# Reading mutations in a minibinder for chloroplastic exonuclease V

The target is chloroplastic exonuclease V from Pentapetalae.

Target sequence: MPENGSDRNPILVDTKTRVRDTLPAEPQSRNGRLQLMCYKYLWDTLVANSFPSGQFFDFFSLNRSYMLSKDIRERTASSGFPAKTLDDVIQYYINTCSMLPTSHDRLLLRYELQKDQSVLGEDEFAYDPDWLKRQIQSNLEFWLGEREASYTPQEERWKCRHCQFASICSGNPFPNIPRGSSSSSDHSSSSS

Starting binder: NRYRRRTERLRRRFRRALRELHDGEEDNSDDEEDAPRFFVVLQLAMLGFLAYKYGIFPILFFS

Modelled complex:
């Protein structure tokens, strides 16, 4: 709370290291923006004092009541927050994080050259939570085995036809089994 | 499938590391560095779990 003010929220910066002295193309820059928005989401979630510790212990099959080793208990005590169990340490982390502010809605990607750490460029953008939720959902459906989850909304399907992402747009254009009918055999551009 | 294998492997690694470091069992009583490792592993496990819970894990780790 010490940096309490109307514009005191920290700005998240992610530094990407480049081997070449060029800035990334749009697909790569979009992924960097996505990652940084994910970092902001995680940060804001972490500082909101809402870490789901019960689910955490269940996920890892850990006993929250087990006594920590003496060495660990001594280190937590010397840090000003004595802890006896695994749960005590987690509550300490949660409480400590809750003293920090959410991050600023403006985000900064910084690109540095690997060999000398010179700044090649910066990309400053605004956090877009609705866009982020859609990307998370789409990505998760792909990875969880919704194999046809390369399902592209109709608006984005035309982008796959016209962009350099064709190799990763698994909604392959082969779904138009040749039909000789008038509805799609010419150009097929009407299906944008 | 790849997501499943990677997340399960990471889950097992974190579970094992956390259990060995926090249970106080000590076949190695001279492991003075276990406490710093424990705190690092715990922080990574907490962040990894949040990323998993909210669907962010593959975006950050499977690129």
């Amino acid at each position: 709370m010490p940096e309490n003010g109307s514009d005191r929220n920290p700005i998240l910066v992610d530094t990407k290291t480049r081997v070449r002295d060029t800035l990334p193309a749009e697909p790569q820059s979009r992924n960097g923006r996505l990652q940084l928005m994910c970092y902001k989401y995680l940060w804001d979630t972490l500082v909101a004092n809402s870490f789901p510790s019960g689910q955490f212990f269940d996920f890892f099959s850990l006993n929250r009541s087990y006594m920590l080793s003496k060495d660990i208990r001594e280190r937590t005590a010397s840090s000003g927050f004595p802890a006896k169990t695994l749960d005590d340490v987690i509550q300490y982390y949660i409480n400590t994080c809750s003293m920090l502010p959410t991050s600023h809605d403006r985000l900064l990607l910084r690109y540095e050259l690997q060999k000398d750490q010179s700044v090649l460029g910066e990309d400053e953008f605004a956090y877009d939570p609705d866009w982020l939720k859609r990307q998370i959902q789409s990505n998760l459906e792909f990875w969880l085995g919704e194999r046809e989850a390369s399902y592209t909304p109709q608006e984005e399907r035309w982008k796959c036809r016209h962009c350099q992402f064709a190799s990763i747009c698994s909604g392959n254009p082969f779904p138009n089994i040749p039909r000789g009918s008038s509805s799609s055999s010419d150009h097929s551009s009407s299906s944008s | 499938n790849r997501y499943r294998r990677r997340t399960e492997r990471l889950r097992r690694r974190f579970r094992r590391a956390l259990r060995e470091l926090h249970d106080g069992e000590e076949d190695n009583s001279d492991d003075e560095e276990d406490a710093p490792r424990f705190f690092v592993v715990l922080q990574l496990a907490m962040l990894g779990f949040l990323a998993y819970k909210y669907g962010i894990f593959p975006i950050l780790f499977f690129s």

All structures and effects on binding here are computed from a model of the interface, not measured.

## 1. Binder positions 14, 18 and 60

With isoleucine in place of Phe14, valine in place of Leu18 and tryptophan in place of Leu60, where does the mutant stand against the starting design, our first template? Far behind, in predicted binding.

In the binder's third helix, Leu60 touches target Gln35 and Tyr39. Tryptophan trades Gln35 for Leu42, while binder Ile56 loses target Tyr41 and Ile136, so the bulky ring may disturb nearby packing. Ile14 still reaches target Phe60, and Val18 meets Leu62.

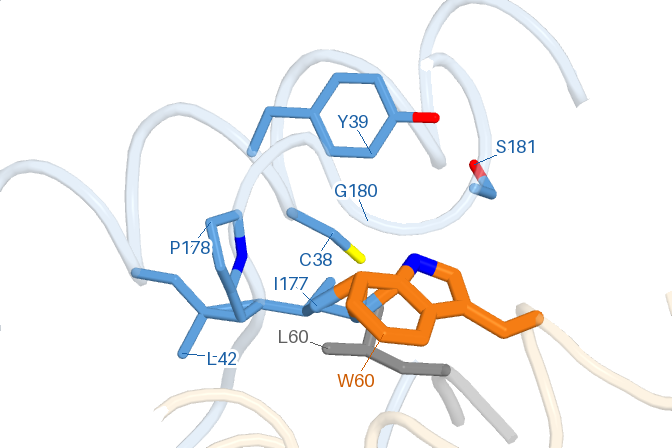
Tryptophan (orange) in place of Leu60 (gray), with target Cys38, Tyr39 and Leu42 (blue). These views use one predicted model apiece and draw its polar contacts as dashes; the text goes by what most predictions agree on, which may be fewer bonds.

## 2. Binder positions 45, 47 and 59

Would tryptophan in place of Ala45, histidine in place of Leu47 and tyrosine in place of Ile59 be a gain or a loss? A large predicted loss.

His47 and Tyr59 add hydrogen bonds to target Tyr93 and the Gln135 backbone. But Trp45, in the second helix, keeps only Phe60 of alanine's target partners, Phe56 and Phe60, and the binder shifts. The larger side chains may not fit.

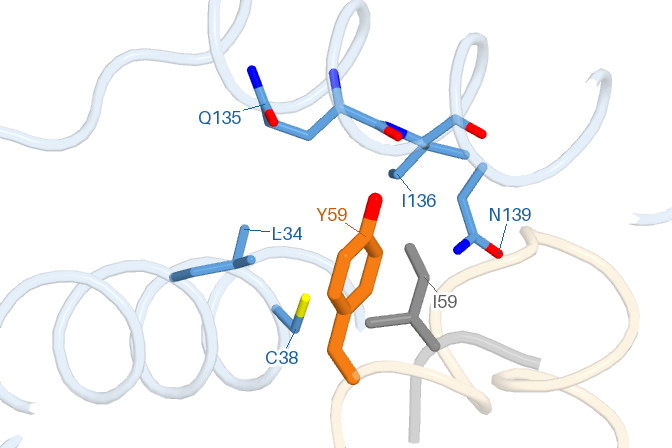
Tyrosine in place of Ile59 near target Leu34, Cys38 and Gln135, with the old binder overlaid on the new pose.

## 3. Binder positions 9, 11 and 22

Is a mutant with glutamate in place of Arg9, lysine in place of Arg11 and asparagine in place of His22 predicted to improve on the template? Yes, and it becomes the new template.

In the first helix, His22 rests against target Tyr66, Leu68 and Leu86. Asn22 hydrogen-bonds to Tyr66 and the backbone of Met67 and Ser69; its amide, both donor and acceptor, plausibly suits this loop. Lys11 adds a bond to target Phe59's backbone, so credit may be shared. Position 9 makes no lasting contact.

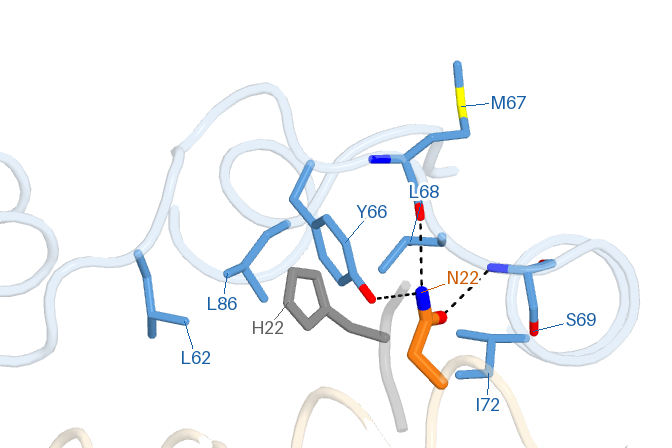
Asparagine in place of His22 beside target Tyr66, Met67, Leu68 and Ser69.

## 4. Binder positions 1, 35 and 50

Is the effect of glutamate in place of Asn1, valine in place of Ala35 and tyrosine in place of Leu50 positive, negative or null? Strongly negative for predicted affinity.

Glu1 forfeits a hydrogen bond to target Leu144's backbone. Val35 and Tyr50 reach more of the target, but binder Pro36 and Lys53 lose target Arg75 and Pro52, respectively. The added bulk may displace these neighbors.

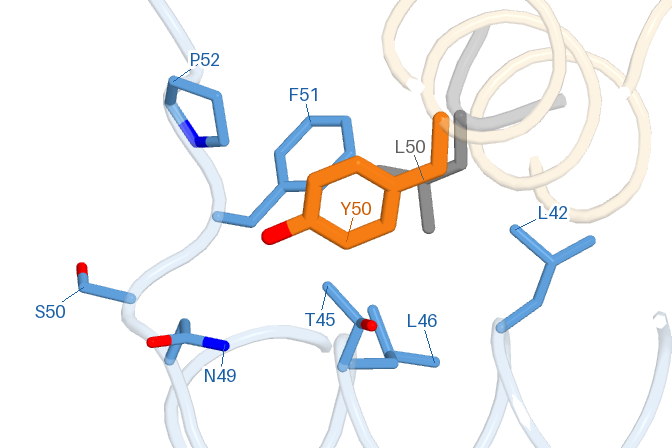
Tyrosine in place of Leu50 among target Thr45, Leu46, Phe51 and Pro52.

## 5. Binder positions 11, 21 and 43

Where do valine in place of Lys11, serine in place of Leu21 and methionine in place of Gln43 leave the binder? Behind the template, by prediction.

Val11 and Met43 keep their aromatic neighbors but lose hydrogen bonds to target Phe59's backbone and Tyr93, respectively. Position 21 only grazes the target either way. Any of these mutations could contribute.

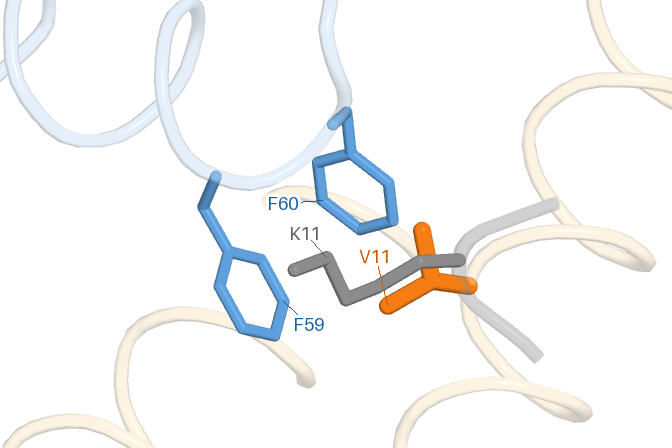
Valine in place of Lys11 beside target Phe59 and Phe60.

## 6. Binder positions 21, 36 and 46

Would binding gain or lose from aspartate in place of Leu21, glutamate in place of Pro36 and isoleucine in place of Met46? It is predicted to lose.

Glu36 gives up proline's contact with target Arg75. Ile46 keeps target Phe51, Phe56 and Tyr93 but not Ile90. Binder Asn22 also loses part of its hydrogen bonding, perhaps unsettled by the new charge next door.

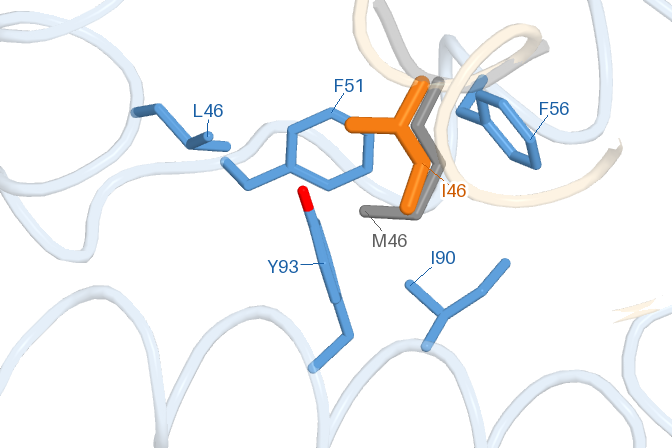
Isoleucine in place of Met46 among target Phe51, Phe56, Ile90 and Tyr93.

## 7. Binder positions 35, 50 and 58

Do histidine in place of Ala35, asparagine in place of Leu50 and isoleucine in place of Pro58 make a predicted improvement? No, a long step backward.

His35 leaves target Arg75, while Ile58 still meets Trp143. Asn50 retains target Phe51 but loses Thr45 and Leu46, suggesting that an amide suits this greasy patch poorly.

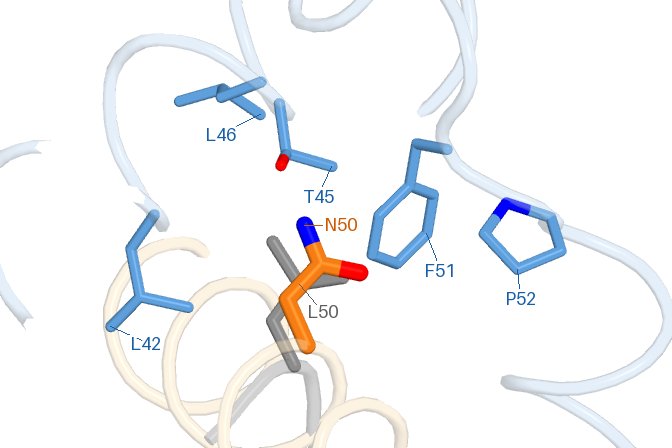
Asparagine in place of Leu50 near target Thr45, Leu46 and Phe51.

## 8. Binder positions 1, 11 and 54

What is the effect on affinity of aspartate in place of Asn1, arginine in place of Lys11 and tryptophan in place of Tyr54? Sharply negative, the model predicts.

Arg11 preserves lysine's contacts, but Asp1 drops the bond to target Leu144. Tyr54, late in the second helix, touches target Tyr41 and Thr45. Tryptophan keeps only Tyr41 and may crowd binder Ile56 away from it.

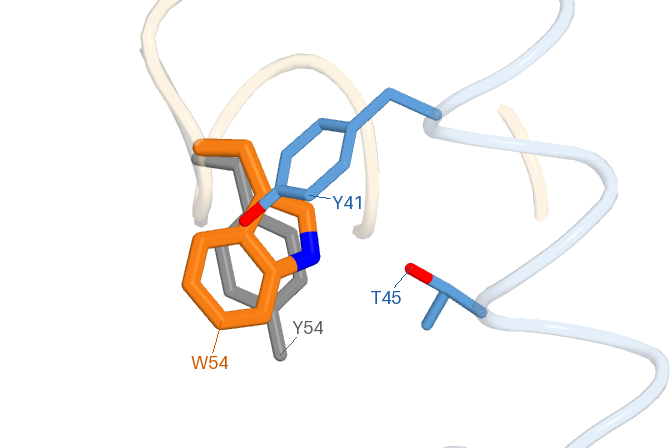
Tryptophan in place of Tyr54 beside target Tyr41 and Thr45.

## 9. Binder positions 3, 19 and 60

How does a mutant with phenylalanine in place of Tyr3, aspartate in place of Arg19 and glutamate in place of Leu60 compare with the template? It is predicted to trail badly.

Asp19 gains a hydrogen bond to target Tyr66. However, Phe3 lets go of target Leu140 and Leu144, and Glu60 of Gln35, Cys38 and Tyr39. A charge probably cannot replace leucine's nonpolar packing.

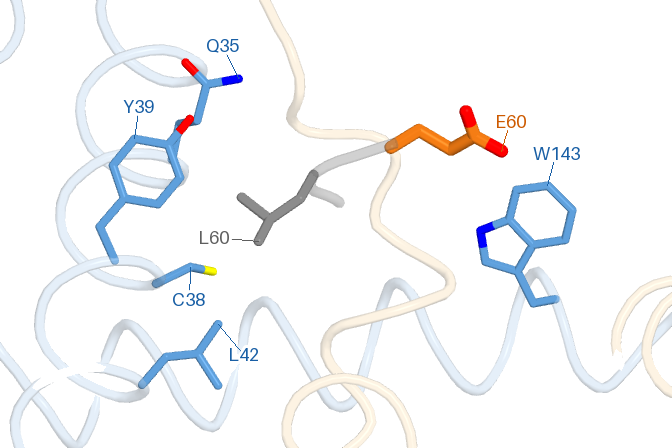
Glutamate in place of Leu60 near target Gln35, Cys38 and Tyr39.

## 10. Binder positions 22, 23 and 60

Are aspartate in place of Asn22, glycine in place of Asp23 and alanine in place of Leu60 a gain or a loss? A computed loss.

Asp22 still bonds to target Tyr66 and Ser69 but, lacking a side-chain donor, loses Met67's backbone. Gly23 removes only a glancing contact. Ala60 seems too short to reach any of leucine's partners.

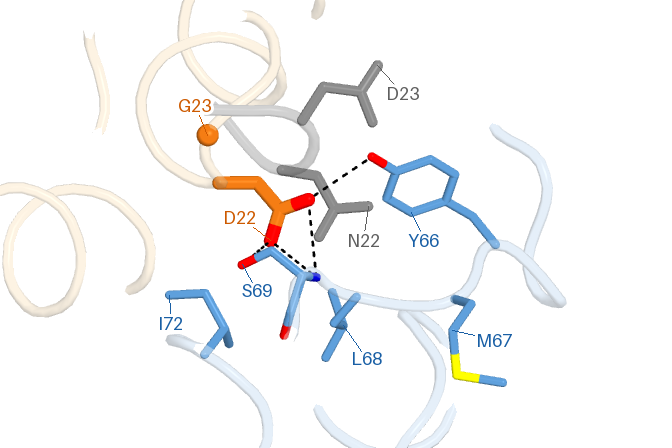
Aspartate in place of Asn22 and glycine in place of Asp23, by target Tyr66, Met67 and Ser69.

## 11. Binder positions 15, 55 and 59

Should lysine in place of Arg15, tyrosine in place of Gly55 and alanine in place of Ile59 improve binding? No, the prediction is much worse.

Lys15 moves a backbone hydrogen bond from target Phe60 to Ser61. Ala59 keeps target Leu34 but loses Cys38, Ile136 and Asn139, probably leaving a gap. Tyr55 reaches target Leu140, though the binder's loop may need glycine's flexibility.

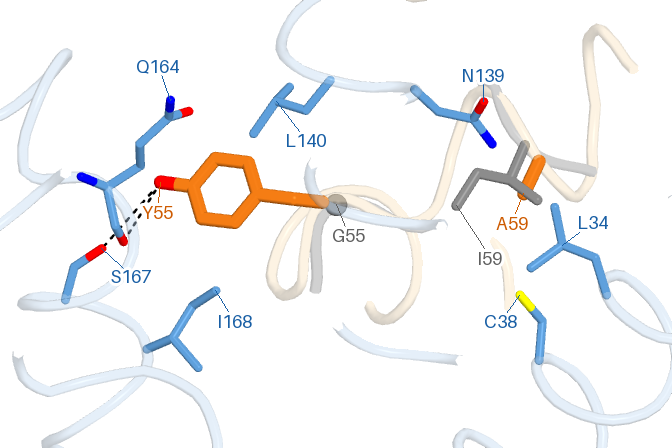
Alanine in place of Ile59 and tyrosine in place of Gly55, near target Leu34, Cys38 and Leu140.

## 12. Binder positions 3, 18 and 54

Which way does affinity move with alanine in place of Tyr3, methionine in place of Leu18 and phenylalanine in place of Tyr54? Steeply down, as modelled.

Phe54 keeps target Tyr41 and Thr45, and position 18 remains marginal. Ala3 loses target Leu140 and Leu144, so the first helix may have lost an anchor.

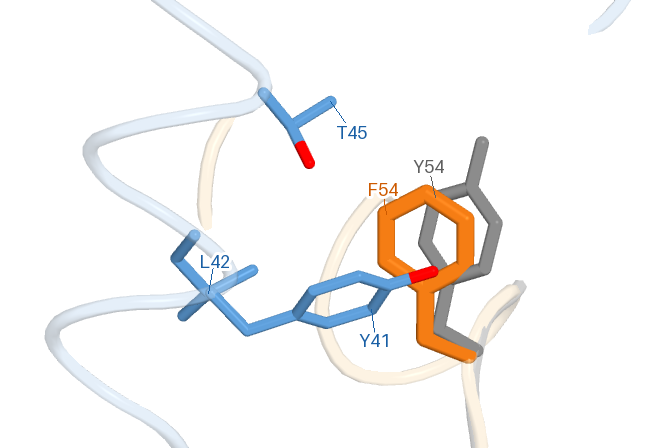
Phenylalanine in place of Tyr54 beside target Tyr41, Leu42 and Thr45.

## 13. Binder positions 11, 45 and 62

With arginine in place of Lys11, glutamine in place of Ala45 and methionine in place of Phe62, is the mutant ahead, behind or level? Behind the template in predicted binding.

Arg11 and Met62 keep the old contacts. Gln45 only brushes target Phe56 and Phe60, where alanine sits close. As with tryptophan, a larger residue seems to fit poorly.

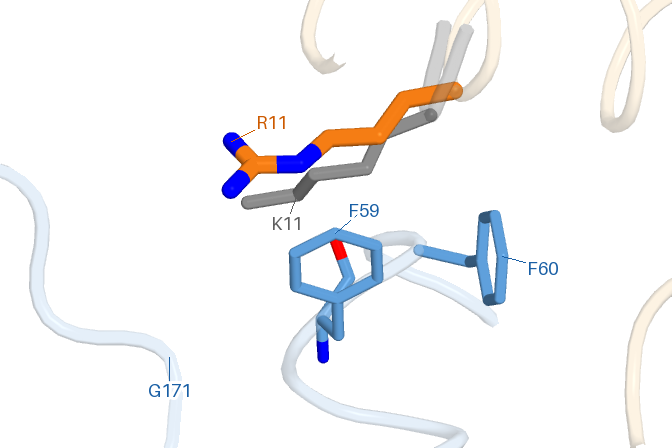
Arginine in place of Lys11 beside target Phe59 and Phe60.

## 14. Binder positions 15, 22 and 54

Would leucine in place of Arg15, aspartate in place of Asn22 and lysine in place of Tyr54 bring a gain or a loss? The model expects a loss.

Leu15 cannot bond to target Phe60's backbone, and Asp22 again loses Met67, Leu68 and Ile72. Lys54 keeps tyrosine's partners, but the binder shifts, which makes blame hard to assign.

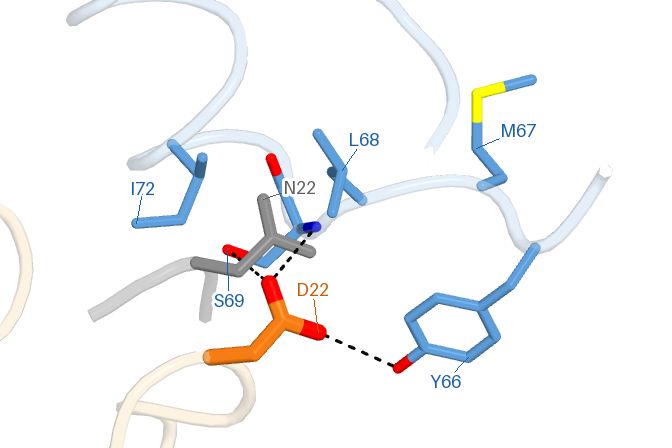
Aspartate in place of Asn22 beside target Tyr66, Met67, Leu68 and Ser69.

## 15. Binder positions 11, 23 and 46

Are alanine in place of Lys11, glutamate in place of Asp23 and isoleucine in place of Met46 predicted to improve on the template? Yes, and all are carried forward.

The longer Glu23 hydrogen-bonds to target Tyr66, which aspartate only skims. Ala11 still touches target Phe59 and Phe60, so lysine's backbone bond seems dispensable. Ile46 again gives up target Ile90, suggesting that its companions mattered in mutant 6.

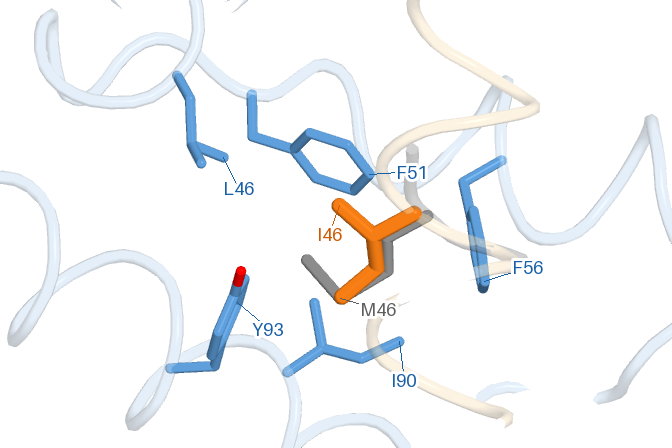
Isoleucine in place of Met46 with target Phe51, Phe56, Ile90 and Tyr93.

## What the predictions favor

Mutant 15 is the best overall, with a confidently modelled interface and predicted binding far better than the start. It carries Glu9, Ala11, Asn22, Glu23 and Ile46.

Final binder: NRYRRRTEELARRFRRALRELNEGEEDNSDDEEDAPRFFVVLQLAILGFLAYKYGIFPILFFS

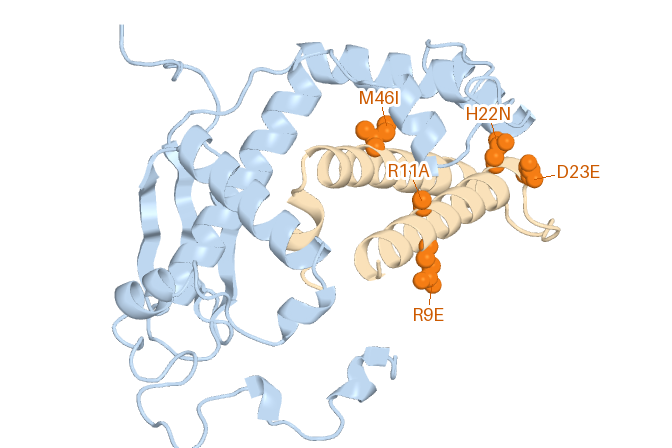
The final complex, with the target pale blue, the binder pale orange and side chains changed from the start as orange spheres.

Because mutations came in groups, each preference is an inference. The predictions favor a hydrophobic second helix: binder Phe38, Phe39 and Leu42 along target Leu68, Ile72 and Val89, then small Ala45, Ile46, Phe49 and Leu50 around target Phe51, Phe56 and Phe60. They also favor keeping binder Tyr54 against target Tyr41, medium aliphatic residues at 56, 59 and 60 near target Cys38 and Tyr39, and Tyr3 against target Leu140 and Leu144.

At the target loop from Tyr66 to Ser69, they favor hydrogen-bonding partners, with an amide at binder position 22 and glutamate at 23. They disfavor enlarging binder Ala35 or Ala45, shrinking or enlarging positions 59 and 60, and putting polar groups at 50 or 60. New hydrogen bonds elsewhere do not appear to make up for lost packing.